The starting design is a 126-residue nanobody directed at a TrfB transcriptional repressor domain-containing protein from Xenorhabdus vietnamensis. All structures and changes in binding described here come from computation, not measurement.

Target sequence: MKMAQKRQITQDEWERILPAIKARFSDSTTEIGYSVFVKGERQIDVAAQMGVTKQNVGLASKAIWTF

Starting design: QVQLQESGGGLVMTGGSLRLSCAVSGRTDSVEGTAWFRQAPGKEREFVSGMSYFIRSTYSADSVKDRFTISRDKTKNTVYLQMNSLKPEDTAVYYCAAARRFTLARLYLPGAYDYWGQGTQVTVSS

Predicted structure:
């Protein structure tokens, strides 16, 4: 089964929302958001690279996407 | 593809100040962050201060965080290290480094940085 359409944010969109993201989220959460939505990295790979759980990456990603 | 050139090193008295510059040229749009490292004689290269361009945050080693400040002038593609209240233990060769993939988990690791300058000597006398 094909996965749902990938959630992505362009670099220009990221630059516009970054001040608001930084005002509400930690640097760790902000890095997760950039890695997942701008760079398009898989959550499991981001978790491994940052030394955190995939669950934490998923929660941080959801928080940024719904913001 | 990215070249780094440090400048601003020299001899300074204890308690003095010095500002290092790192000119970044080439494919500068491929760089996600920069950092300053230093290496004293007989010691390993150690992280001093770093900057993430994409999350616009700065970080400093505990030993320097109240005295050193990293900054960037985007229009000049230049990164600075302002060093205040200098101590003899700050004596080292200071290196500018740039990373194509900047991550907080590898912030302190020289191996995380793809491009390096030649270094500039800072000597702090008593």
């Amino acid at each position: 089964m094909k996965m749902a359409q990938k959630r992505q944010i362009t670099q220009d969109e990221w630059e516009r929302i970054l001040p608001a993201i930084k005002a509400r989220f930690s640097d760790s959460t902000t890095e997760i958001g950039y890695s997942v939505f701008v760079k398009g990295e898989r959550q499991i790979d981001v978790a491994a690279q940052m030394g955190v759980t995939k669950q934490n990456v998923g929660l941080a990603s959801k928080a940024i996407w719904t913001f | 593809q990215v070249q780094l050139q440090e400048s601003g090193g020299g001899l300074v008295m204890t308690g003095g100040s010095l500002r290092l510059s790192c000119a970044v040229s080439g494919r500068t749009d491929s760089v996600e962050g920069t950092a300053w490292f230093r290496q004293a004689p007989g010691k390993e290269r150690e992280f001093v201060s770093g900057m993430s361009y994409f999350i616009r945050s700065t970080y400093s080693a505990d030993s320097v965080k109240d005295r050193f400040t990293i900054s960037r002038d985007k229009t000049k593609n230049t990164v600075y290290l302002q060093m205040n209240s200098l101590k003899p233990e700050d004596t080292a060769v200071y290196y500018c480094a740039a990373a194509r993939r900047f991550t907080l988990a590898r912030l302190y690791l020289p191996g995380a940085y793809d491009y390096w300058g030649q270094g500039t000597q800072v000597t702090v006398s008593s």

Residues are numbered sequentially along each chain, not by an antibody scheme. The nanobody sits on a mostly helical surface. Its CDR2 loop lies against target residues from Gln11 to Tyr34, CDR3 reaches the target's Asp27, Glu31 and Met50, and Glu32 in CDR1 forms a salt bridge with the target's Lys39. Each variant is built on the best design so far, called the template, and replaces it only if predicted to bind better.

The first mutation is isoleucine 55 to glutamine, in CDR2. The isoleucine rests against the target's Asp27 and Thr30, and its backbone hydrogen-bonds to Lys22. In this variant, the predicted interaction with the target is greatly weakened. No reliable binding arrangement emerges, so there are no new contacts to inspect. A flexible, polar amide may be a poor substitute for a compact hydrophobic group here.

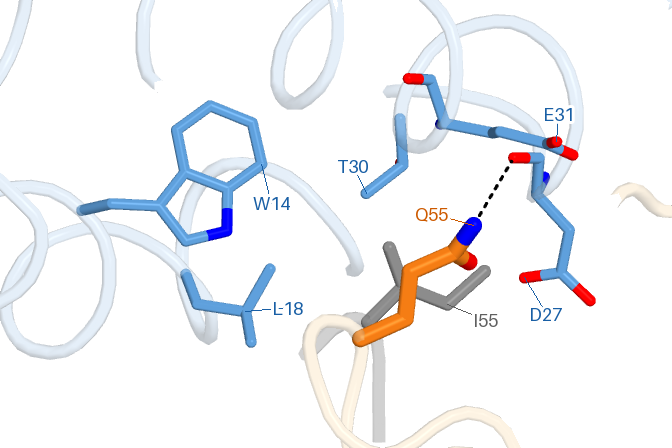
Isoleucine 55 to glutamine near the target's Asp27 and Thr30, with the old side chain gray, the new one orange and target residues blue. Here and below, any dashes link polar atoms that lie close in one sampled model; the text follows the consensus of the predictions, so the two can differ.

Leucine 104 to glutamine alters a CDR3 residue that lies against the target's Asp27 and Glu31, with a backbone hydrogen bond to the latter. The computed verdict is roughly neutral for binding. Glutamine gives up the packing against Glu31 but keeps the Asp27 contact and the backbone bond, which may matter more than the side chain does.

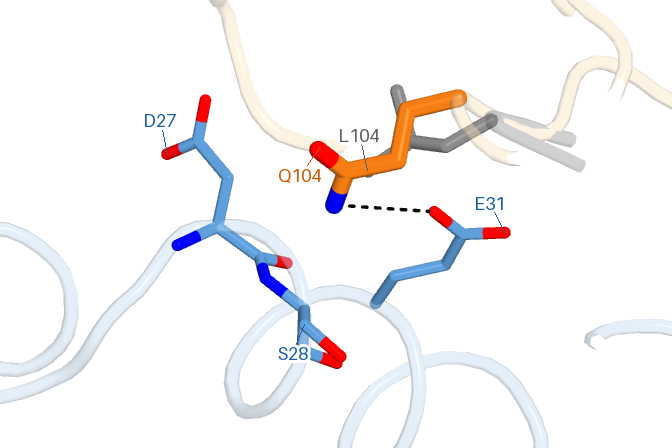
Leucine 104 to glutamine, with the target's Asp27, Ser28 and Glu31.

Back in CDR2, serine 57 to tyrosine replaces a residue that hydrogen-bonds to the target's Lys22 and Asp27. The model suggests that this leaves affinity lower than before. The complex cannot be placed with confidence. A small hydroxyl can both donate and accept hydrogen bonds between these opposite charges, and tyrosine probably holds its hydroxyl too far out to do the same.

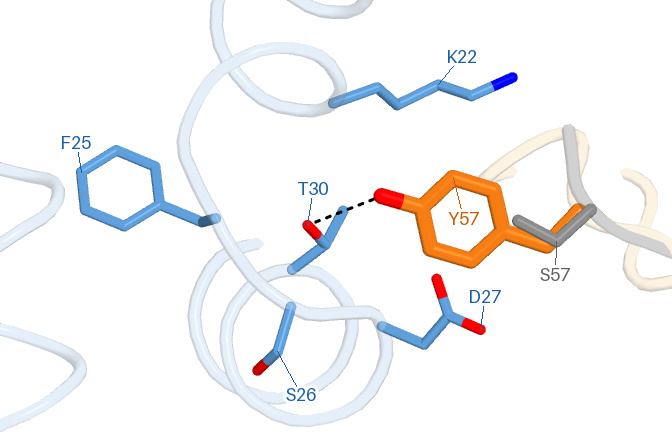
Serine 57 to tyrosine, with target residues including Lys22 and Asp27.

Threonine 103 to tryptophan changes a CDR3 residue that hydrogen-bonds to the target's Glu31. In simulations, this variant binds far more favorably than the template and takes its place. The indole ring spreads over the target's Ser35, Val46, Gln49 and Met50, likely burying a partly hydrophobic patch beyond threonine's reach. The binder's Glu32, Arg101 and Arg106 also gain hydrogen bonds, to the target's Tyr34, Ser35 and Gln49 respectively.

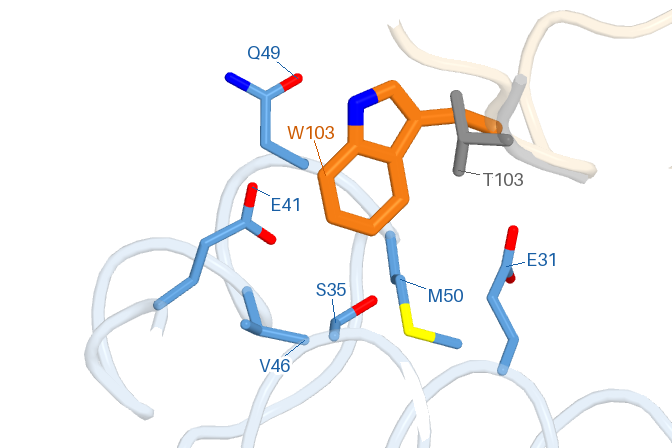
Threonine 103 to tryptophan, with target residues including Ser35, Val46, Gln49 and Met50.

Arginine 56 to glycine removes a CDR2 side chain that forms a salt bridge with the target's Glu15 and touches Leu18. The predicted interaction is strengthened, and this becomes the template. Gly56 makes a backbone hydrogen bond to the target's Lys22 as the binder's Ile55 loses one, and the binder's Phe54 gains packing against the target's Trp14. Glycine may let the loop settle differently, and the salt bridge appears dispensable.

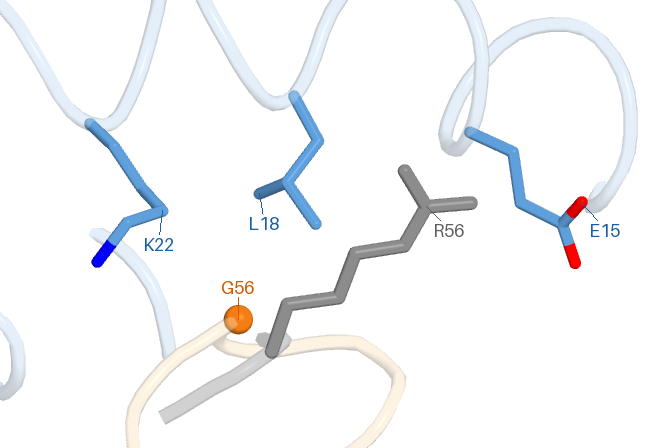
Arginine 56 to glycine, with the target's Glu15, Leu18 and Lys22.

The next variant combines tyrosine 59 to tryptophan, leucine 104 to isoleucine and alanine 105 to valine. Tyr59, in CDR2, hydrogen-bonds to the target's Asp27. In CDR3, Leu104 engages the target's Glu31, while Ala105 by now only grazes Gln49 and Met50. The set is predicted to stabilize binding, and all three are carried forward. Trp59 hardly reaches the target, Ile104 lies against its Asp27 and Glu31 with the backbone bond intact, and Val105 meets its Met50. Closer CDR3 packing is a plausible cause, but no single mutation can be credited.

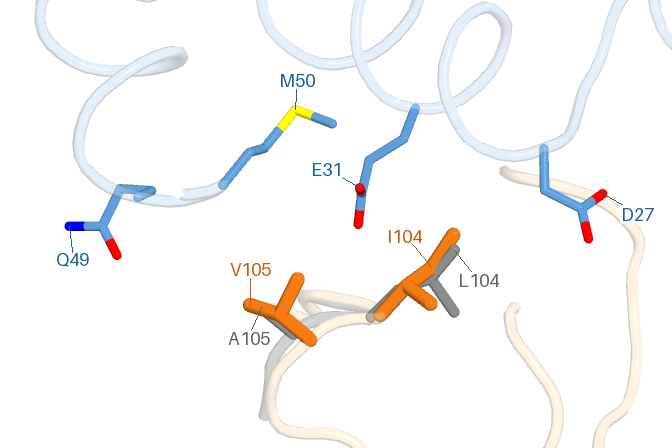
Leucine 104 to isoleucine and alanine 105 to valine, with the target's Asp27, Glu31, Gln49 and Met50.

Phenylalanine 54 to tyrosine, serine 57 to tyrosine and valine 105 to threonine come together. Phe54, in CDR2, nestles among the target's Gln11, Trp14, Glu15 and Tyr34, Ser57 bonds to its Lys22 and Asp27, and Val105 touches its Met50. Modelled affinity ends up far lower than before. Tyr54 keeps a backbone bond to Trp14 but packs only against Tyr34. Tyr57 trades serine's bonds for packing and a bond to the target's Phe25 backbone, while Thr105 adds one to its Gln49 backbone. Tyr57 was unfavorable alone, so it probably contributes, but the shares cannot be separated.

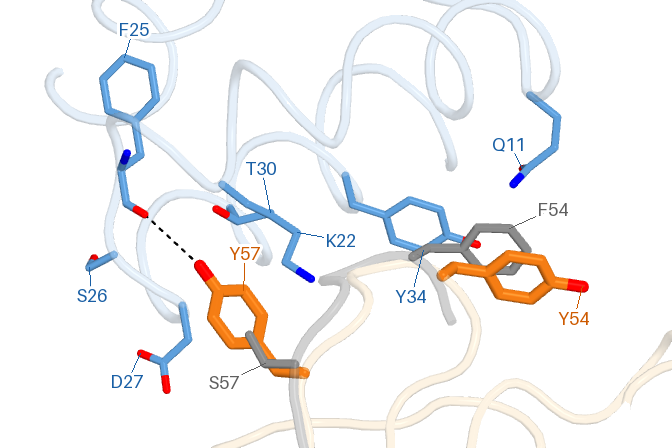
Phenylalanine 54 to tyrosine and serine 57 to tyrosine, with target residues including Gln11, Lys22, Asp27 and Tyr34.

Tryptophan 103 to isoleucine replaces the ring that now covers the target's Glu31, Val46, Gln49 and Met50. The simulated variant binds far less favorably than the template, and its position on the target is uncertain. Hydrophobicity alone seems insufficient, perhaps because isoleucine cannot span so broad a patch.

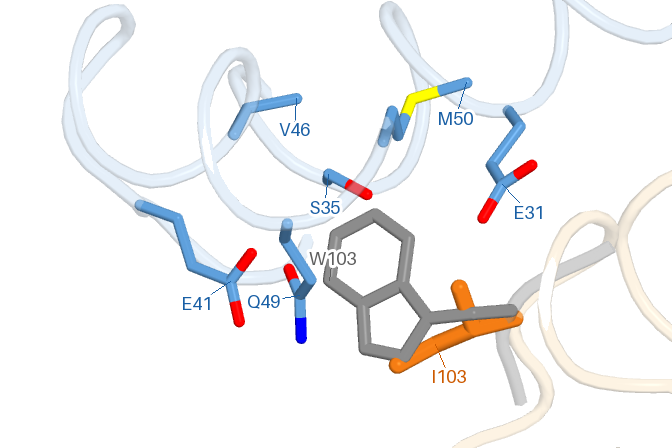
Tryptophan 103 to isoleucine, with target residues including Val46, Gln49 and Met50.

Isoleucine 104 to proline acts on the neighboring residue, which touches the target's Asp27 and bonds to Glu31 through its backbone. The computed interaction is severely weakened, with no dependable structure for the complex. Proline lacks a backbone NH and restricts the loop's shape, so it probably disrupts the bond that leucine, glutamine and isoleucine all retain.

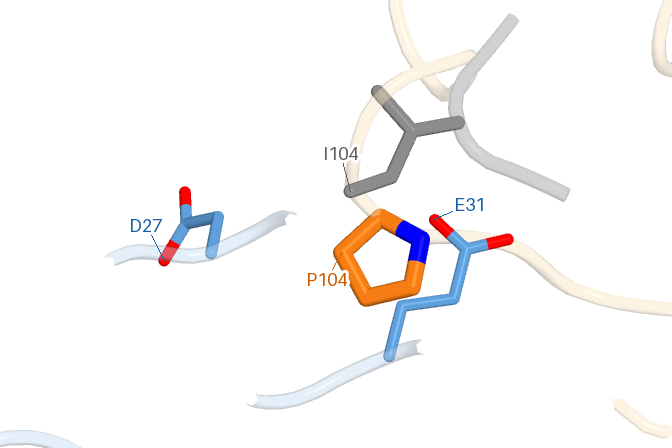
Isoleucine 104 to proline, with the target's Asp27 and Glu31.

Arginine 101 to lysine keeps a positive charge in CDR3, where the arginine hydrogen-bonds to the target's Ser35, lies along Lys39 and forms a salt bridge with Glu41. The prediction is that this destabilizes binding. Lysine loses those interactions and puts its charge near Lys39, and the binder's Glu32 lets go of the target's Tyr34. Arginine's broad guanidinium group can probably serve several partners in a way that lysine's amine cannot.

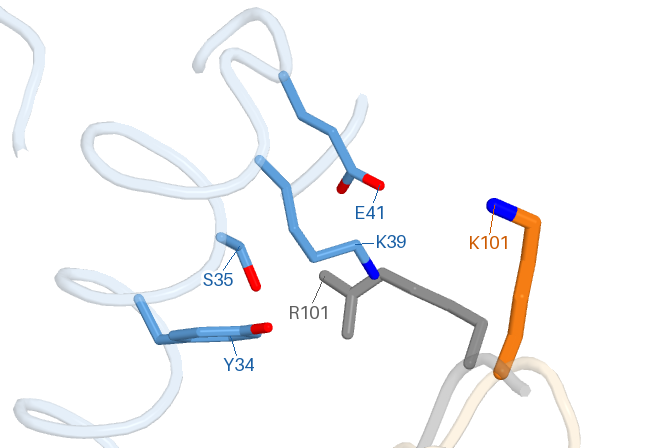
Arginine 101 to lysine, with the target's Tyr34, Ser35, Lys39 and Glu41.

In CDR1, glutamate 32 to valine replaces a residue that pairs with the target's Lys39 and both touches and hydrogen-bonds to Tyr34. The model puts affinity far below the template's and finds no convincing docked arrangement. Valine is short and uncharged, so losing both polar interactions is the likely cause.

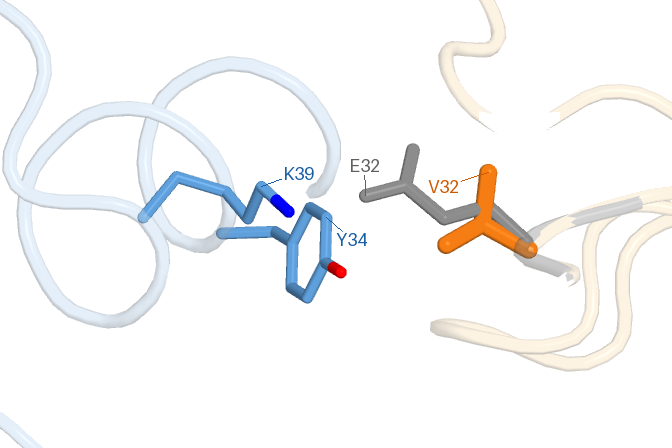
Glutamate 32 to valine, laid onto the template's pose, with the target's Tyr34 and Lys39.

Another variant joins isoleucine 55 to tryptophan, serine 57 to glycine and isoleucine 104 to valine. Both isoleucines touch the target's Asp27 and Glu31, Ile55 also meets Thr30, and the serine bonds to Lys22 and Asp27. In simulations, the combination binds much less favorably than the template. Trp55 exchanges Asp27 for the target's Tyr34, Gly57 makes no lasting contact, and Val104 holds only Glu31. All three positions release Asp27, which may explain the decline without singling out one mutation.

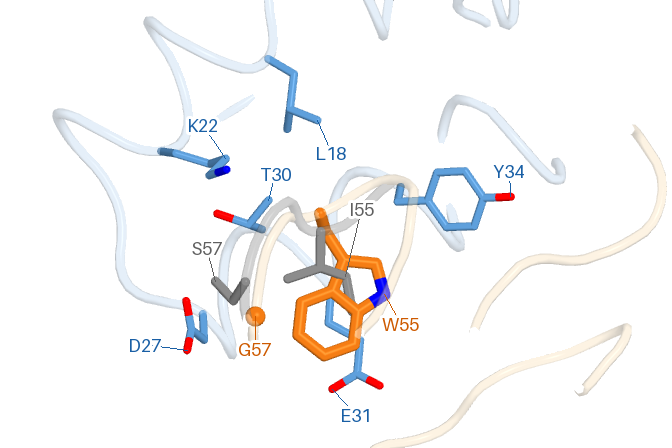
Isoleucine 55 to tryptophan and serine 57 to glycine, with target residues including Lys22, Asp27, Thr30 and Tyr34.

Arginine 106 to methionine changes a CDR3 residue that hydrogen-bonds to both the side chain and the backbone of the target's Gln49. The predicted interaction is greatly weakened. Methionine only brushes Gln49. It has much of arginine's length but no side-chain hydrogen-bond donors, which seem to be what this spot needs.

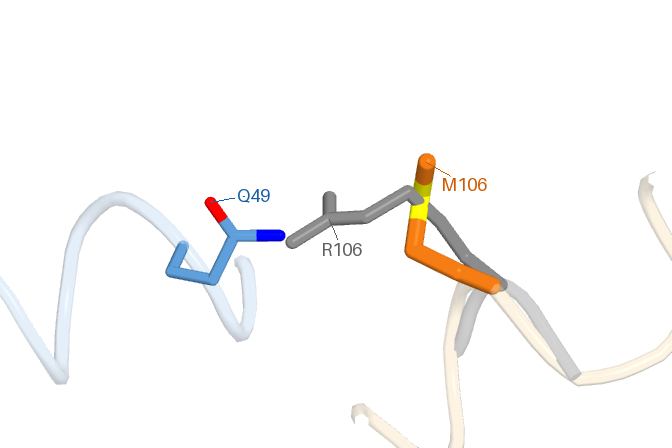
Arginine 106 to methionine, with the target's Gln49.

Glycine 56 to proline alters a residue that, in the current template, sits only loosely against the target's Leu18 and Lys22. The computed verdict is destabilizing for binding. Proline packs against both and makes a backbone bond to Lys22, so the contacts do not explain the result. Its ring may constrain the loop unfavorably.

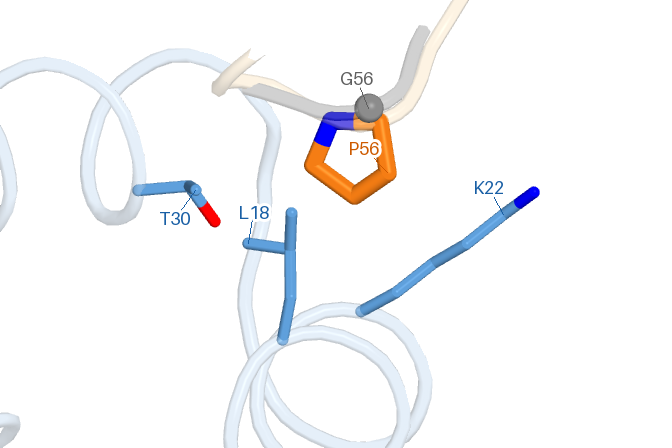
Glycine 56 to proline, with the target's Leu18, Lys22 and Thr30.

Arginine 101 to methionine removes the charge from the residue that engages the target's Ser35, Lys39 and Glu41. The model suggests that this leaves affinity far lower than before. Methionine scarcely reaches Glu41, and the binder's Glu32 again loses the target's Tyr34. Taken with the lysine variant, this suggests that both charge and hydrogen-bonding geometry matter, and that Arg101 helps position Glu32.

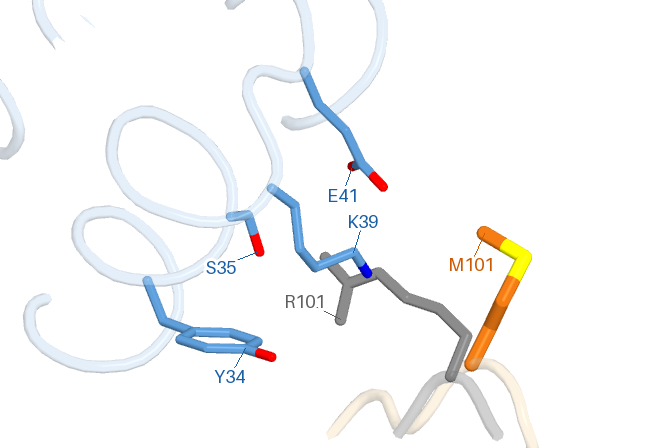
Arginine 101 to methionine, with the target's Tyr34, Ser35, Lys39 and Glu41.

Next come isoleucine 55 to leucine, glycine 56 to alanine and isoleucine 104 to serine. The isoleucines both touch the target's Asp27 and Glu31, while the glycine skims its Leu18 and Lys22. The simulated variant binds far less favorably than the template. Leu55 trades Asp27 for the target's Tyr34, Ala56 packs against Leu18 and Lys22, and Ser104 replaces its packing with another hydrogen bond to Glu31. Lost cover over Asp27 is again a possible cause, though the mutations cannot be judged individually.

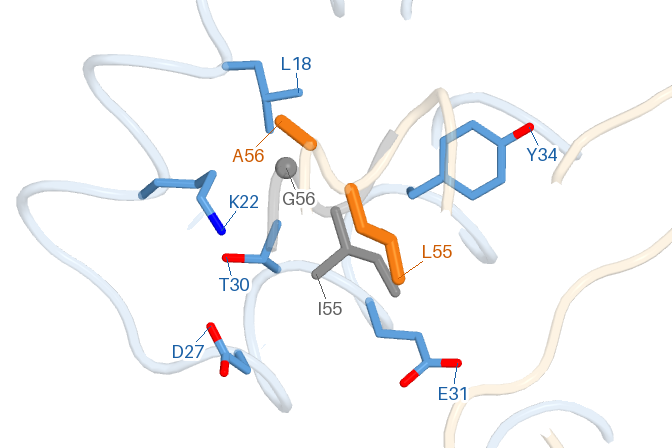
Isoleucine 55 to leucine and glycine 56 to alanine, with target residues including Leu18, Lys22, Asp27 and Tyr34.

Phenylalanine 54 to asparagine is combined with glycine 56 to leucine and phenylalanine 102 to valine. Phe54 lies among the target's Gln11, Trp14, Glu15 and Tyr34, Gly56 grazes its Leu18 and Lys22, and Phe102, in CDR3, hardly meets its Glu31. The modelled interaction is weakened. Asn54 keeps the backbone bond to Trp14 and gains a hydrogen bond to Tyr34, but packs against Tyr34 alone. Leu56 rests on Leu18 and bonds to Lys22 through its backbone, while Val102 remains peripheral. Lost aromatic packing at position 54 may contribute, but is not tested separately.

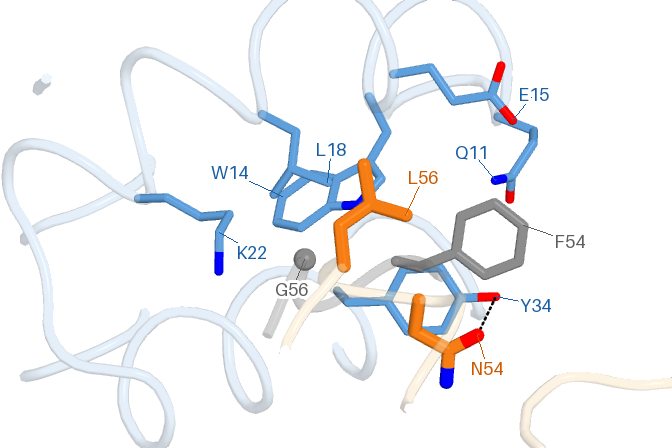
Phenylalanine 54 to asparagine and glycine 56 to leucine, with target residues including Trp14, Leu18, Lys22 and Tyr34.

Tryptophan 103 to valine puts a small branched side chain where the indole covers the target's Glu31, Val46, Gln49 and Met50. It is predicted to be strongly destabilizing for binding, and no trustworthy complex emerges. Like threonine and isoleucine, valine probably covers too little of this surface.

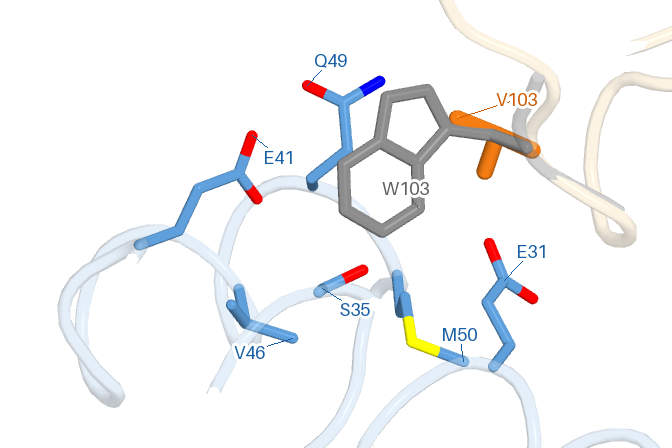
Tryptophan 103 to valine, with target residues including Val46, Gln49 and Met50.

Glycine 56 to arginine restores the original residue where glycine lightly touches the target's Leu18 and Lys22. The model leaves affinity about where it was, and the template stands. Arginine packs against both and makes a backbone bond to Lys22, without recovering its Glu15 salt bridge. Meanwhile, the binder's Phe54 loses packing against the target's Trp14 and Glu15, so gains and losses may cancel. Glycine's earlier advantage thus appears to depend on the surrounding sequence.

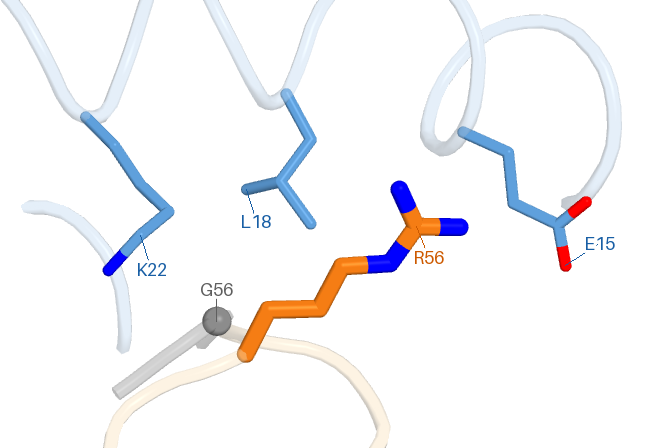
Glycine 56 to arginine, with the target's Glu15, Leu18 and Lys22.

The best design overall carries arginine 56 to glycine, tyrosine 59 to tryptophan, threonine 103 to tryptophan, leucine 104 to isoleucine and alanine 105 to valine. It is predicted to bind far better than the starting design, with a confidently modelled interface that also includes a salt bridge from framework Lys74 to the target's Glu15.

Final design: QVQLQESGGGLVMTGGSLRLSCAVSGRTDSVEGTAWFRQAPGKEREFVSGMSYFIGSTWSADSVKDRFTISRDKTKNTVYLQMNSLKPEDTAVYYCAAARRFWIVRLYLPGAYDYWGQGTQVTVSS

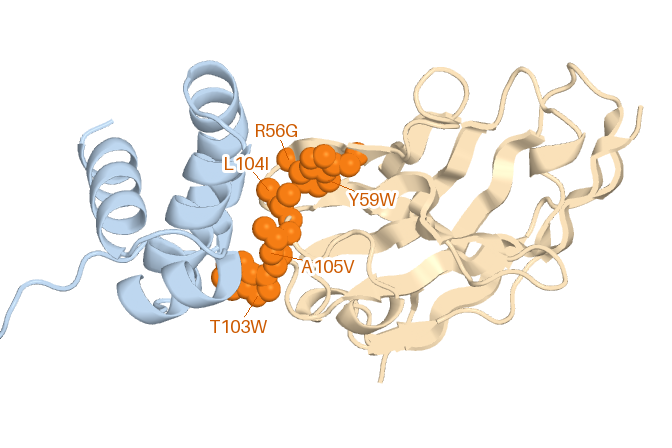
The whole final complex, with the target pale blue, the binder pale orange and side chains that differ from the start shown as orange spheres.

Against this target, the predictions favor a broad aromatic side chain at binder position 103, with tryptophan covering the target's Val46, Gln49 and Met50. Around it they favor precise polar partners: Glu32 for the target's Tyr34 and Lys39, Arg101 for its Ser35 and Glu41, and Arg106 for its Gln49. In CDR2, they favor hydrophobic Ile55 and small, hydrogen-bonding Ser57 near the target's Asp27. Position 104 allows some side-chain variety but appears to need its backbone bond to the target's Glu31, and position 56 accepts glycine or arginine. Phe54 and Val105 supply hydrophobic packing, though the evidence for them comes only from combined mutations. The predictions argue against small branched residues at 103, proline at 56 or 104, glutamine at 55, tyrosine at 57, lysine at 101, and nonpolar replacements for the charged residues at 32, 101 and 106.